# Side-chain choices in a minibinder for a putative pre-16S rRNA nuclease

The target was a putative pre-16S rRNA nuclease from Acidihalobacter.

Target sequence: MTAGGTVMGFDYGTRRTGVAVGQRITGTARPLTTLGMPGGQPDWPAIDRLVRDWAPTDVVVGRPTRMDGSVTPLTAVAEGFAVTLGKRYALPVSLIDERLSSREAETELRRQRGNGTRGPIRKDDIDQEAAAVLVRDWLTRTTHANTSNHSENP

Starting binder sequence: QNGGPLKFDARKTSEKEANQSFTSDSIRGFKLLAKEFKDYFDRGSDDEEELEELILILIELISLIIALFQ

Computed backbone of the complex, before any changes:
């Protein structure tokens, strides 16, 4: 049995949605794209294309809260988005705490710029990398769970 | 302890349970949003970007509720 599978992550916001993909077999994730929010709504045609093209087996959505963990109106929107994704594509969706993901994304992008591997940082870059952080977090937690399960097939 | 991140799986959660959970969270979302609007106007704010953000959240909450029941 192939242990692979693509994970797609969403950093959902009111103006933009950052998207990333990761691979279960390598435990890695990378930023993919940033989608707009036409009419204040998710860009469902664009998401349909991404899901068709990447055929993810799992979806991750950030759950934005204040730093103290208290919910905001955006929290409710993100949770609704996750439910809608799961129903639309019949895929499992996990909500991941976003409190540090944007900060981690900015830190990583500034490190890349400081090393000369990247030009100026844009908001789209932060959104995409934040989505990649979410996917990385999910993969780390899932890999630990899978490691404790016995596997007979390489 | 080994539960990992919060998870929703439409394949494992009944539609009734998912709808009830989302509806409750949406009501909380609208209440929080109403407070944010009130605070914005009480401050006498003229931050157009903040106001637009609140309006977009309102539109998205309404749209997601409508989509859930279609």
């Amino acid at each position: 049995m192939t242990a692979g599978g693509t994970v797609m992550g969403f950093d959902y916001g009111t103006r933009r949605t950052g998207v990333a993909v990761g691979q279960r077999i390598t435990g890695t994730a990378r930023p993919l794209t940033t989608l707009g929010m036409p009419g204040g709504q998710p860009d469902w045609p664009a998401i349909d294309r991404l899901v068709r093209d990447w055929a993810p087996t799992d979806v991750v959505v950030g759950r934005p809260t204040r730093m103290d963990g208290s919910v905001t109106p955006l929290t409710a929107v993100a949770e609704g988005f996750a439910v809608t994704l799961g129903k639309r594509y019949a895929l499992p969706v996990s909500l991941i705490d976003e409190r540090l993901s944007s900060r981690e994304a900015e830190t990583e992008l500034r490190r890349q710029r400081g090393n000369g591997t990247r030009g100026p940082i844009r908001k789209d870059d932060i959104d995409q990398e934040a989505a990649a952080v979410l996917v990385r977090d999910w993969l780390t937690r899932t890999t630990h769970a899978n490691t404790s399960n016995h596997s007979e097939n390489p | 302890q080994n539960g990992g991140p919060l998870k929703f799986d439409a394949r494992k959660t009944s539609e009734k349970e998912a709808n009830q959970s989302f509806t409750s969270d949406s009501i909380r979302g609208f209440k929080l949003l109403a407070k944010e609007f009130k605070d914005y106007f009480d401050r006498g704010s003229d931050d157009e970007e903040e106001l637009e953000e609140l309006i977009l959240i309102l539109i998205e909450l309404i749209s997601l509720i409508i989509a859930l029941f279609q």

All structures and binding effects described here were computed predictions rather than measurements.

## The second helix and the N-terminal loop

The first variant carried E60->H in the binder's second helix. The glutamate's partners were unknown, because the starting binder could not be placed reliably on the target. The mutation raised predicted affinity greatly, and this variant became the incumbent, the design on which later variants were built until another surpassed it.

H60 hydrogen-bonded to target Y12 and to the backbone of T14 and G40, while resting against Y12, T14, M37, Q41 and V77. A compact ring that can both pack and hydrogen-bond probably suited this partly nonpolar site better than a carboxylate.

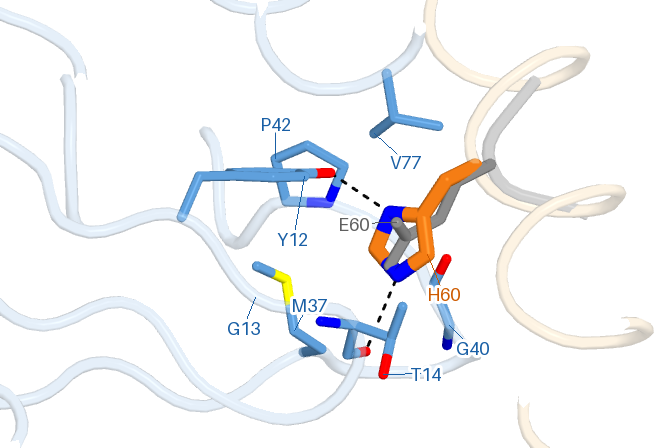
E60->H beside target Y12, T14, M37, G40 and V77, with the old side chain gray, the new one orange and target residues blue. Only one of the repeated predictions is pictured each time, with dashes for its possible hydrogen bonds; a bond that most other predictions lack is treated as absent in the text.

K7->T changed a binder loop residue that lay against target E79, V83 and L95 and shared a backbone hydrogen bond with V93. The variant was predicted to bind about as tightly as the incumbent and was set aside. T7 gave up those contacts for a hydrogen bond to target S94, and binder R11 reached target A90, apparently an even exchange.

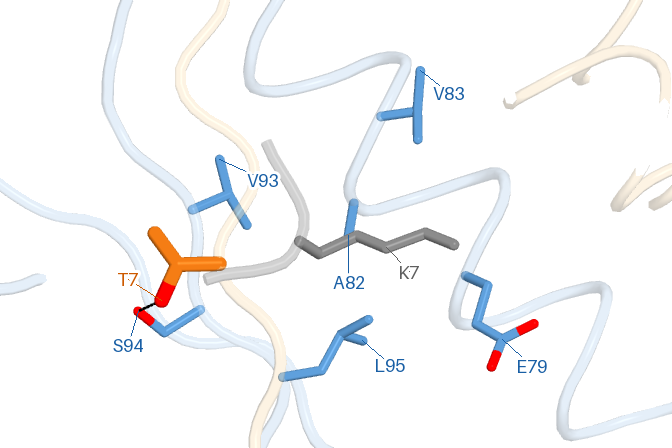
K7->T beside target E79, V83, V93, S94 and L95.

L68->F replaced a leucine near the end of the second helix that touched target K87 and formed a backbone hydrogen bond with it. The mutation strongly favored binding in the model and was carried forward. F68 kept both interactions and also covered target V83 and T84, while binder P5 gained a backbone bond to target L95. Although a few contacts disappeared elsewhere, including the salt bridge from binder E15 to target K87, the broad ring probably fitted this helical surface better.

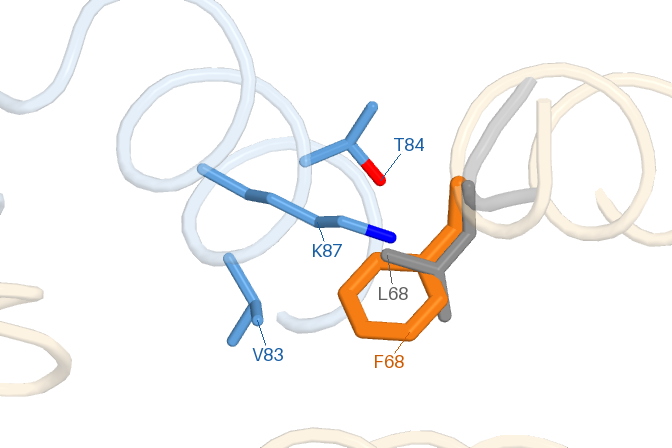
L68->F beside target V83, T84 and K87.

The next variant combined N2->R + F8->I + F68->N. N2 had touched target R141, and F68 had covered target V83, T84 and K87. F8 had lain against target V83, G86 and K87, its backbone paired with V93. Owing to these mutations, the modelled complex weakened greatly, and the incumbent stood.

R2 found no lasting partner. I8 kept the backbone pairing but packed against target V83 and L95, while N68 hydrogen-bonded to target T84 and K87 and left V83. Losing both aromatic rings was a plausible cause, though no single mutation could be blamed.

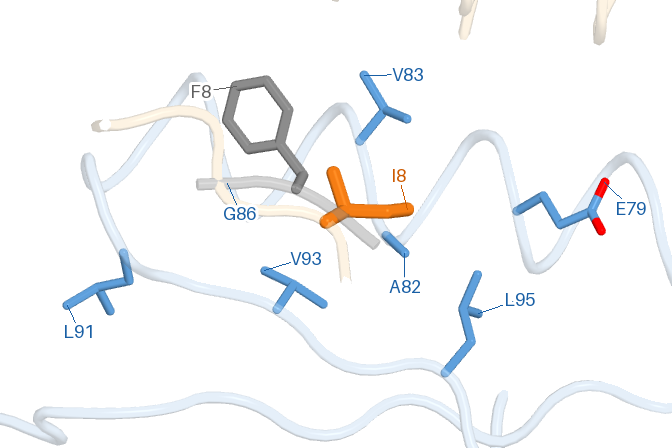
F8->I beside target V83, G86, V93 and L95.

I59->N + L61->I + F68->E altered second-helix residues that touched target G40, V77 and the V83/T84/K87 patch, respectively. The combination lowered predicted affinity sharply and was discarded. The binder shifted position: N59 still met target G40, but I61 only grazed target V77, and E68 held no persistent contact. Poorer nonpolar packing may have been responsible. The glutamate formed no lasting salt bridge with target K87, despite their opposite charges.

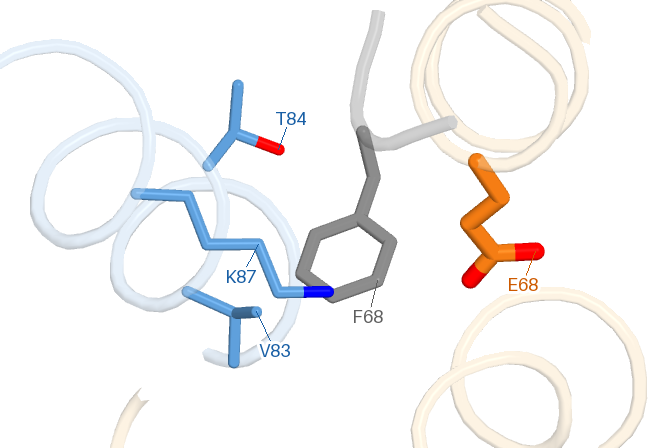
F68->E beside target V83, T84 and K87.

In T23->S + L54->K + L61->F, only L61 had a regular partner, target V77. This variant was predicted to bind less tightly than the incumbent and was dropped. S23 and K54 stayed out of contact, F61 touched target A76 and V77, and the binder's loop rearranged its backbone bonds. These contacts did not clearly explain the loss, which could also have arisen within the binder's own fold.

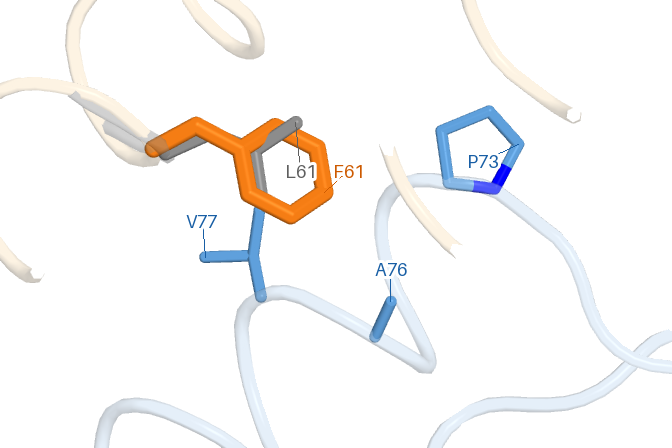
L61->F beside target P73, A76 and V77.

E53->A shortened a second-helix glutamate that leaned on target T14 and hydrogen-bonded to it. The mutation was binding-neutral in the prediction and was not kept. A53 lost these interactions, while binder R11 and H60 gained packing on target P92 and G40, respectively. The bond to T14 probably contributed little, as is common when water can substitute for a polar partner.

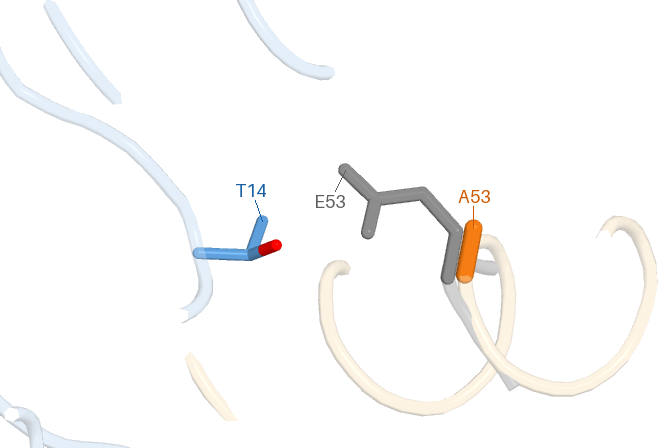
E53->A beside target T14.

## The N-terminal loop and the first helix

F8->V + L33->M + F69->E involved the loop and both helices. F8 had packed against target V83, G86 and K87, L33 had touched target P73, and F69 had brushed target K87. With these mutations, the predicted complex became much weaker, so the incumbent remained.

V8 retained its backbone bond to target V93 but packed only against V83. M33 still touched target P73, and E69 had no stable partner. The smaller side chain at position 8 was a likely contributor, although its effect was not isolated.

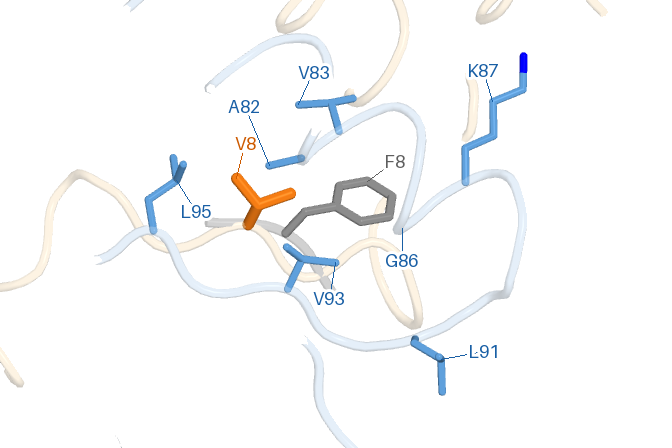
F8->V beside target V83, G86, K87 and V93.

P5->L + S21->I + D25->I changed a loop proline whose backbone bonded to target L95, along with two first-helix residues. S21 had no regular partner, and D25 sat near the likewise negative target E79. Together the mutations raised predicted affinity, and all three entered the incumbent.

I25 packed against target A76 and E79, and I21 grazed target V83. L5 touched target L95 and made a backbone hydrogen bond to E79, while binder L6 took over the pairing with L95. Replacing charge repulsion with packing was a reasonable explanation, but the credit belonged to the set. Binder K7 lost its backbone bond to target V93, as it had in the weaker variants, so that loss alone was unlikely to explain them.

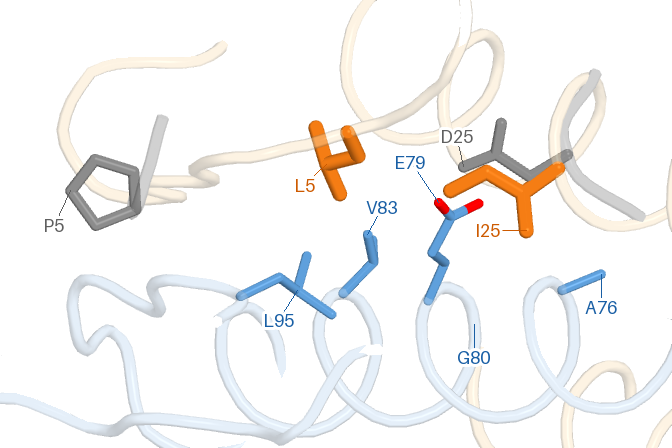
P5->L and D25->I beside target A76, E79, V83 and L95, with the old binder laid onto the new pose.

## Contacts with the target's loops, strands and helices

E53->Q removed the charge from the binder residue that touched and hydrogen-bonded to target T14. The variant was expected to bind about as tightly as the incumbent and was not adopted. Q53 preserved both interactions, suggesting that the negative charge was unnecessary.

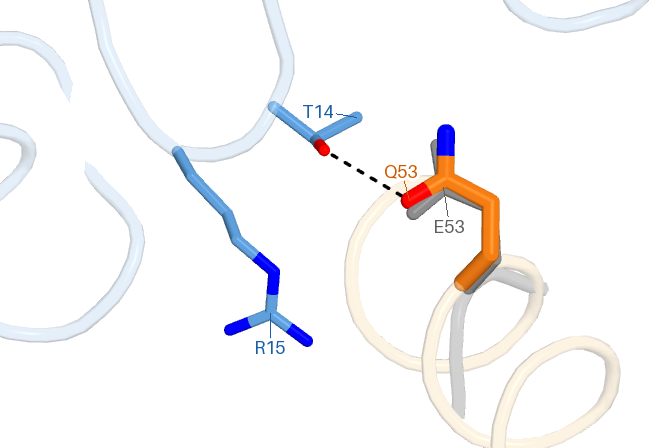
E53->Q beside target T14 and R15.

L6->R changed the loop residue whose backbone paired with target L95. Applied to the incumbent, it was neutral for computed binding and was left out. R6 brought a positive charge near target R63 but kept the pairing. Because that bond used main-chain atoms, it probably depended little on the side chain.

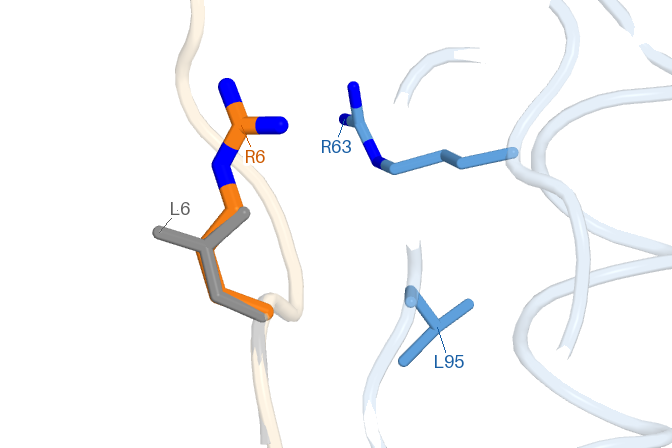
L6->R beside target R63 and L95.

L64->A trimmed a second-helix leucine that nestled against target V77, G80 and F81. The modelled complex stayed about as strong as before, and the incumbent kept its leucine. A64 made no lasting contact, and binder F22 left target V83, while binder R28 no longer sat near the like-charged target R63. Reduced repulsion might have offset the lost packing, but the contacts did not settle why so much could be removed.

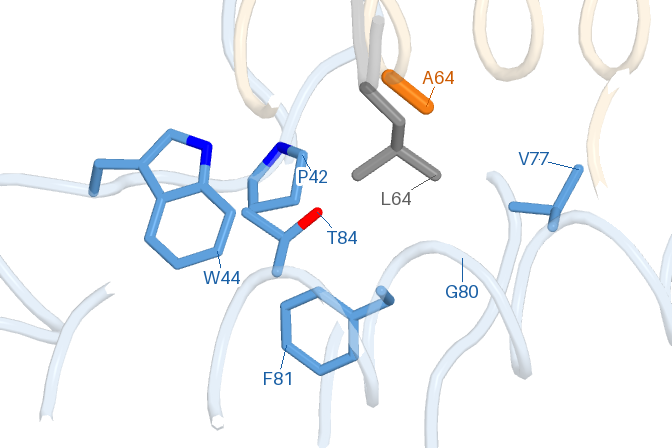
L64->A beside target W44, V77, G80 and F81.

L5->M replaced the loop leucine that touched target L95 and made a backbone hydrogen bond to E79. It left predicted affinity essentially unchanged and was not retained. M5 lay instead against target S94, I96, W138 and R141, while binder L6 packed against target R63 and L95. The loop seemed to have alternative arrangements of similar value.

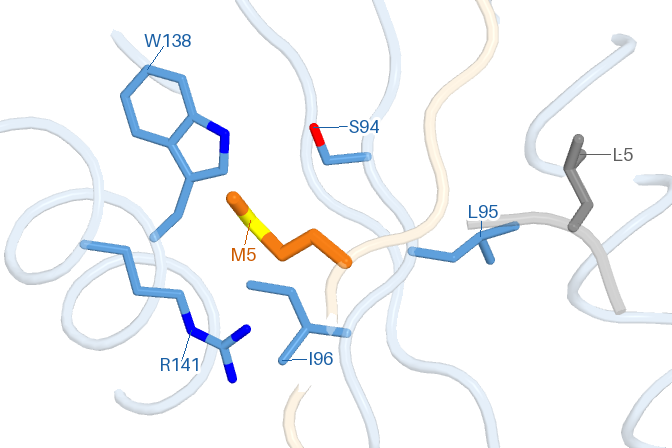
L5->M beside target S94, L95, I96, W138 and R141, with the old binder superimposed on the new pose.

K7->N + A10->Y + D42->E altered lightly engaged residues. K7 now only brushed target V93 and S94, A10 grazed target G86 and K87, and D42 in the first helix had no regular partner. The variant's predicted binding roughly matched that of the incumbent, which stayed in place. N7 hydrogen-bonded to target S94, Y10 packed against target K87, and E42 remained unengaged. The bond from binder L5 to target E79 disappeared, and the added peripheral contacts apparently offered little net benefit.

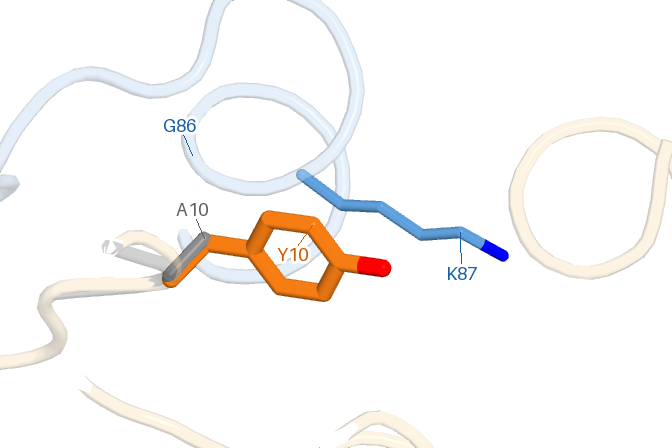
A10->Y beside target G86 and K87.

## Along the second helix

E53->Y put an aromatic ring in place of the glutamate that touched and hydrogen-bonded to target T14. The mutation was predicted to be binding-neutral and was passed over. Y53 kept the packing without the hydrogen bond. Binder I57 gained contacts with target T14, L74 and V77, while binder L5 lost its bond to target E79. With alanine, glutamine and tyrosine all tolerated, position 53 appeared to demand no particular chemistry.

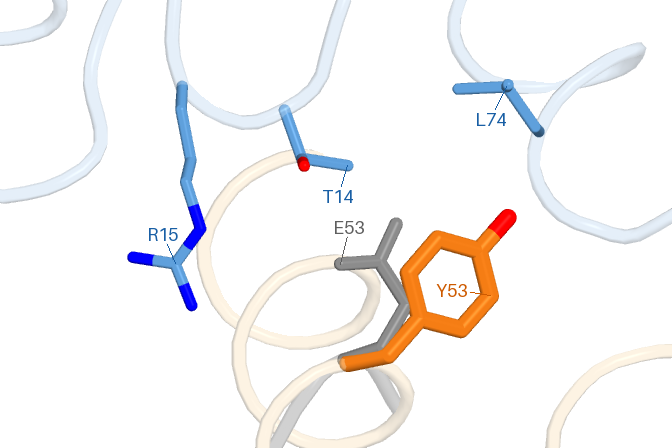
E53->Y beside target T14, R15 and L74.

F68->Y added a hydroxyl to the ring covering target V83, T84 and K87. The computed complex remained about as stable as before, and phenylalanine was retained. Y68 no longer touched target V83 but kept T84, K87 and the backbone hydrogen bond, while contacts shifted around binder L5 and L6. The shared aromatic ring was probably the useful feature.

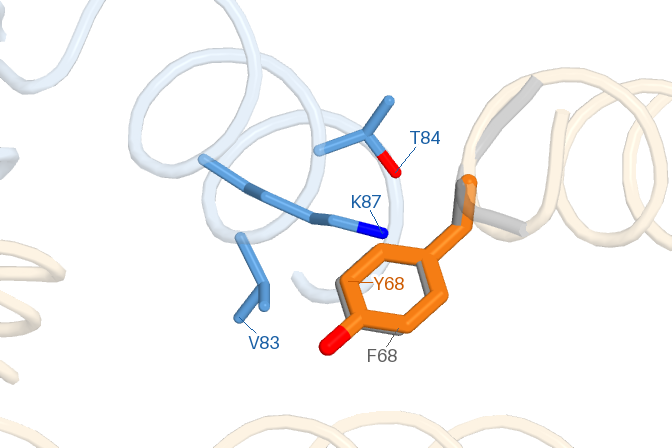
F68->Y beside target V83, T84 and K87.

I57->E introduced a charge where the binder's isoleucine met target P73. Predicted affinity held about level, and the mutation was not carried forward. E57 still touched P73, although binder L5 lost its bond to target E79. The glutamate's methylene groups may have supplied the packing while its carboxylate stayed in water.

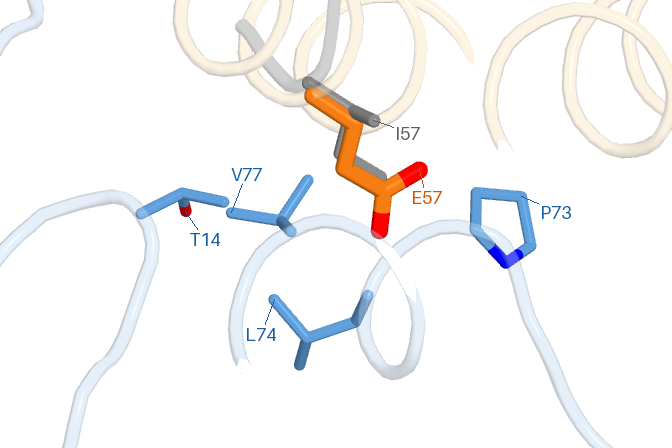
I57->E beside target T14, P73, L74 and V77.

## The loop beside the target strand

K7->H replaced the binder lysine that lightly touched target V93 and S94. This variant was modelled as binding about as tightly as the incumbent and was set aside. H7 hydrogen-bonded to target S94 and the backbone of V93. These bonds may merely have replaced bonds to water.

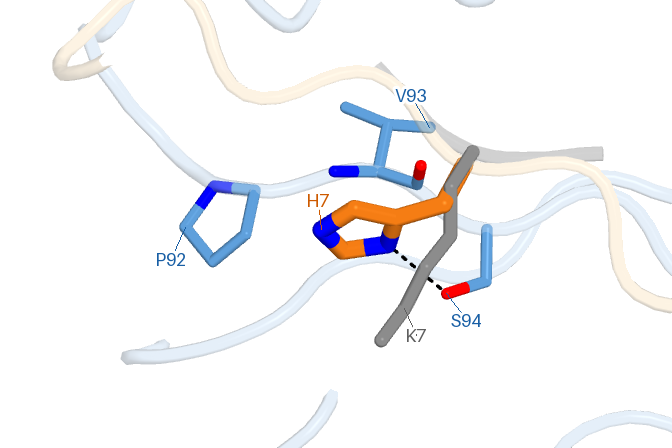
K7->H beside target P92, V93 and S94.

K7->N alone changed the same lysine at the fringe of target V93 and S94. It neither favored nor disfavored predicted binding appreciably, and the lysine stayed. N7 hydrogen-bonded to target S94, as threonine and histidine had, suggesting that this bond added little.

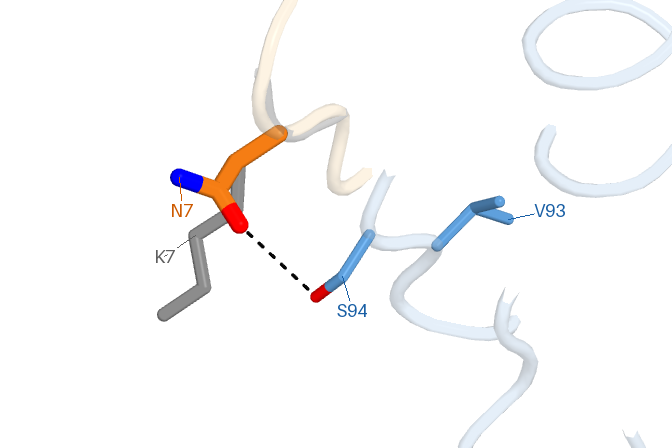
K7->N beside target V93 and S94.

## The interface as a whole

The best design overall carried E60->H + L68->F + P5->L + S21->I + D25->I. It was predicted to bind far better than the starting binder, with a confidently modelled interface.

Final binder sequence: QNGGLLKFDARKTSEKEANQIFTSISIRGFKLLAKEFKDYFDRGSDDEEELEELILILIHLISLIIAFFQ

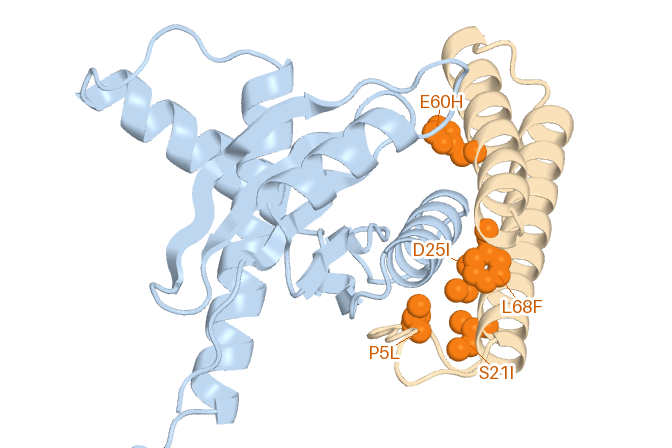
The final complex, with the target pale blue, the binder pale orange and side chains that differ from the start shown as orange spheres.

The predictions most clearly favored two features of the binder's second helix, each supported by a single mutation. Position 60 preferred histidine to glutamate, combining hydrogen bonds to target Y12 and T14 with packing against M37 and V77. Position 68 preferred an aromatic ring over target T84 and K87, with phenylalanine and tyrosine about equal.

Evidence from combined mutations was less specific. It favored phenylalanine at binder position 8 against target V83 and G86, in a loop whose backbone paired with target V93 and L95. It also favored nonpolar residues at binder positions 5, 21 and 25, with I25 beside target A76 and E79.

The predictions argued against glutamate at binder position 60 and, more tentatively, against aspartate at 25, smaller aliphatic residues at 8, asparagine or glutamate at 68, and replacing L61. Binder positions 6, 7, 53, 57 and 64 tolerated the substitutions tried. Adding peripheral hydrogen bonds brought no clear predicted gain, whereas well-fitted rings at positions 60 and 68 brought the largest.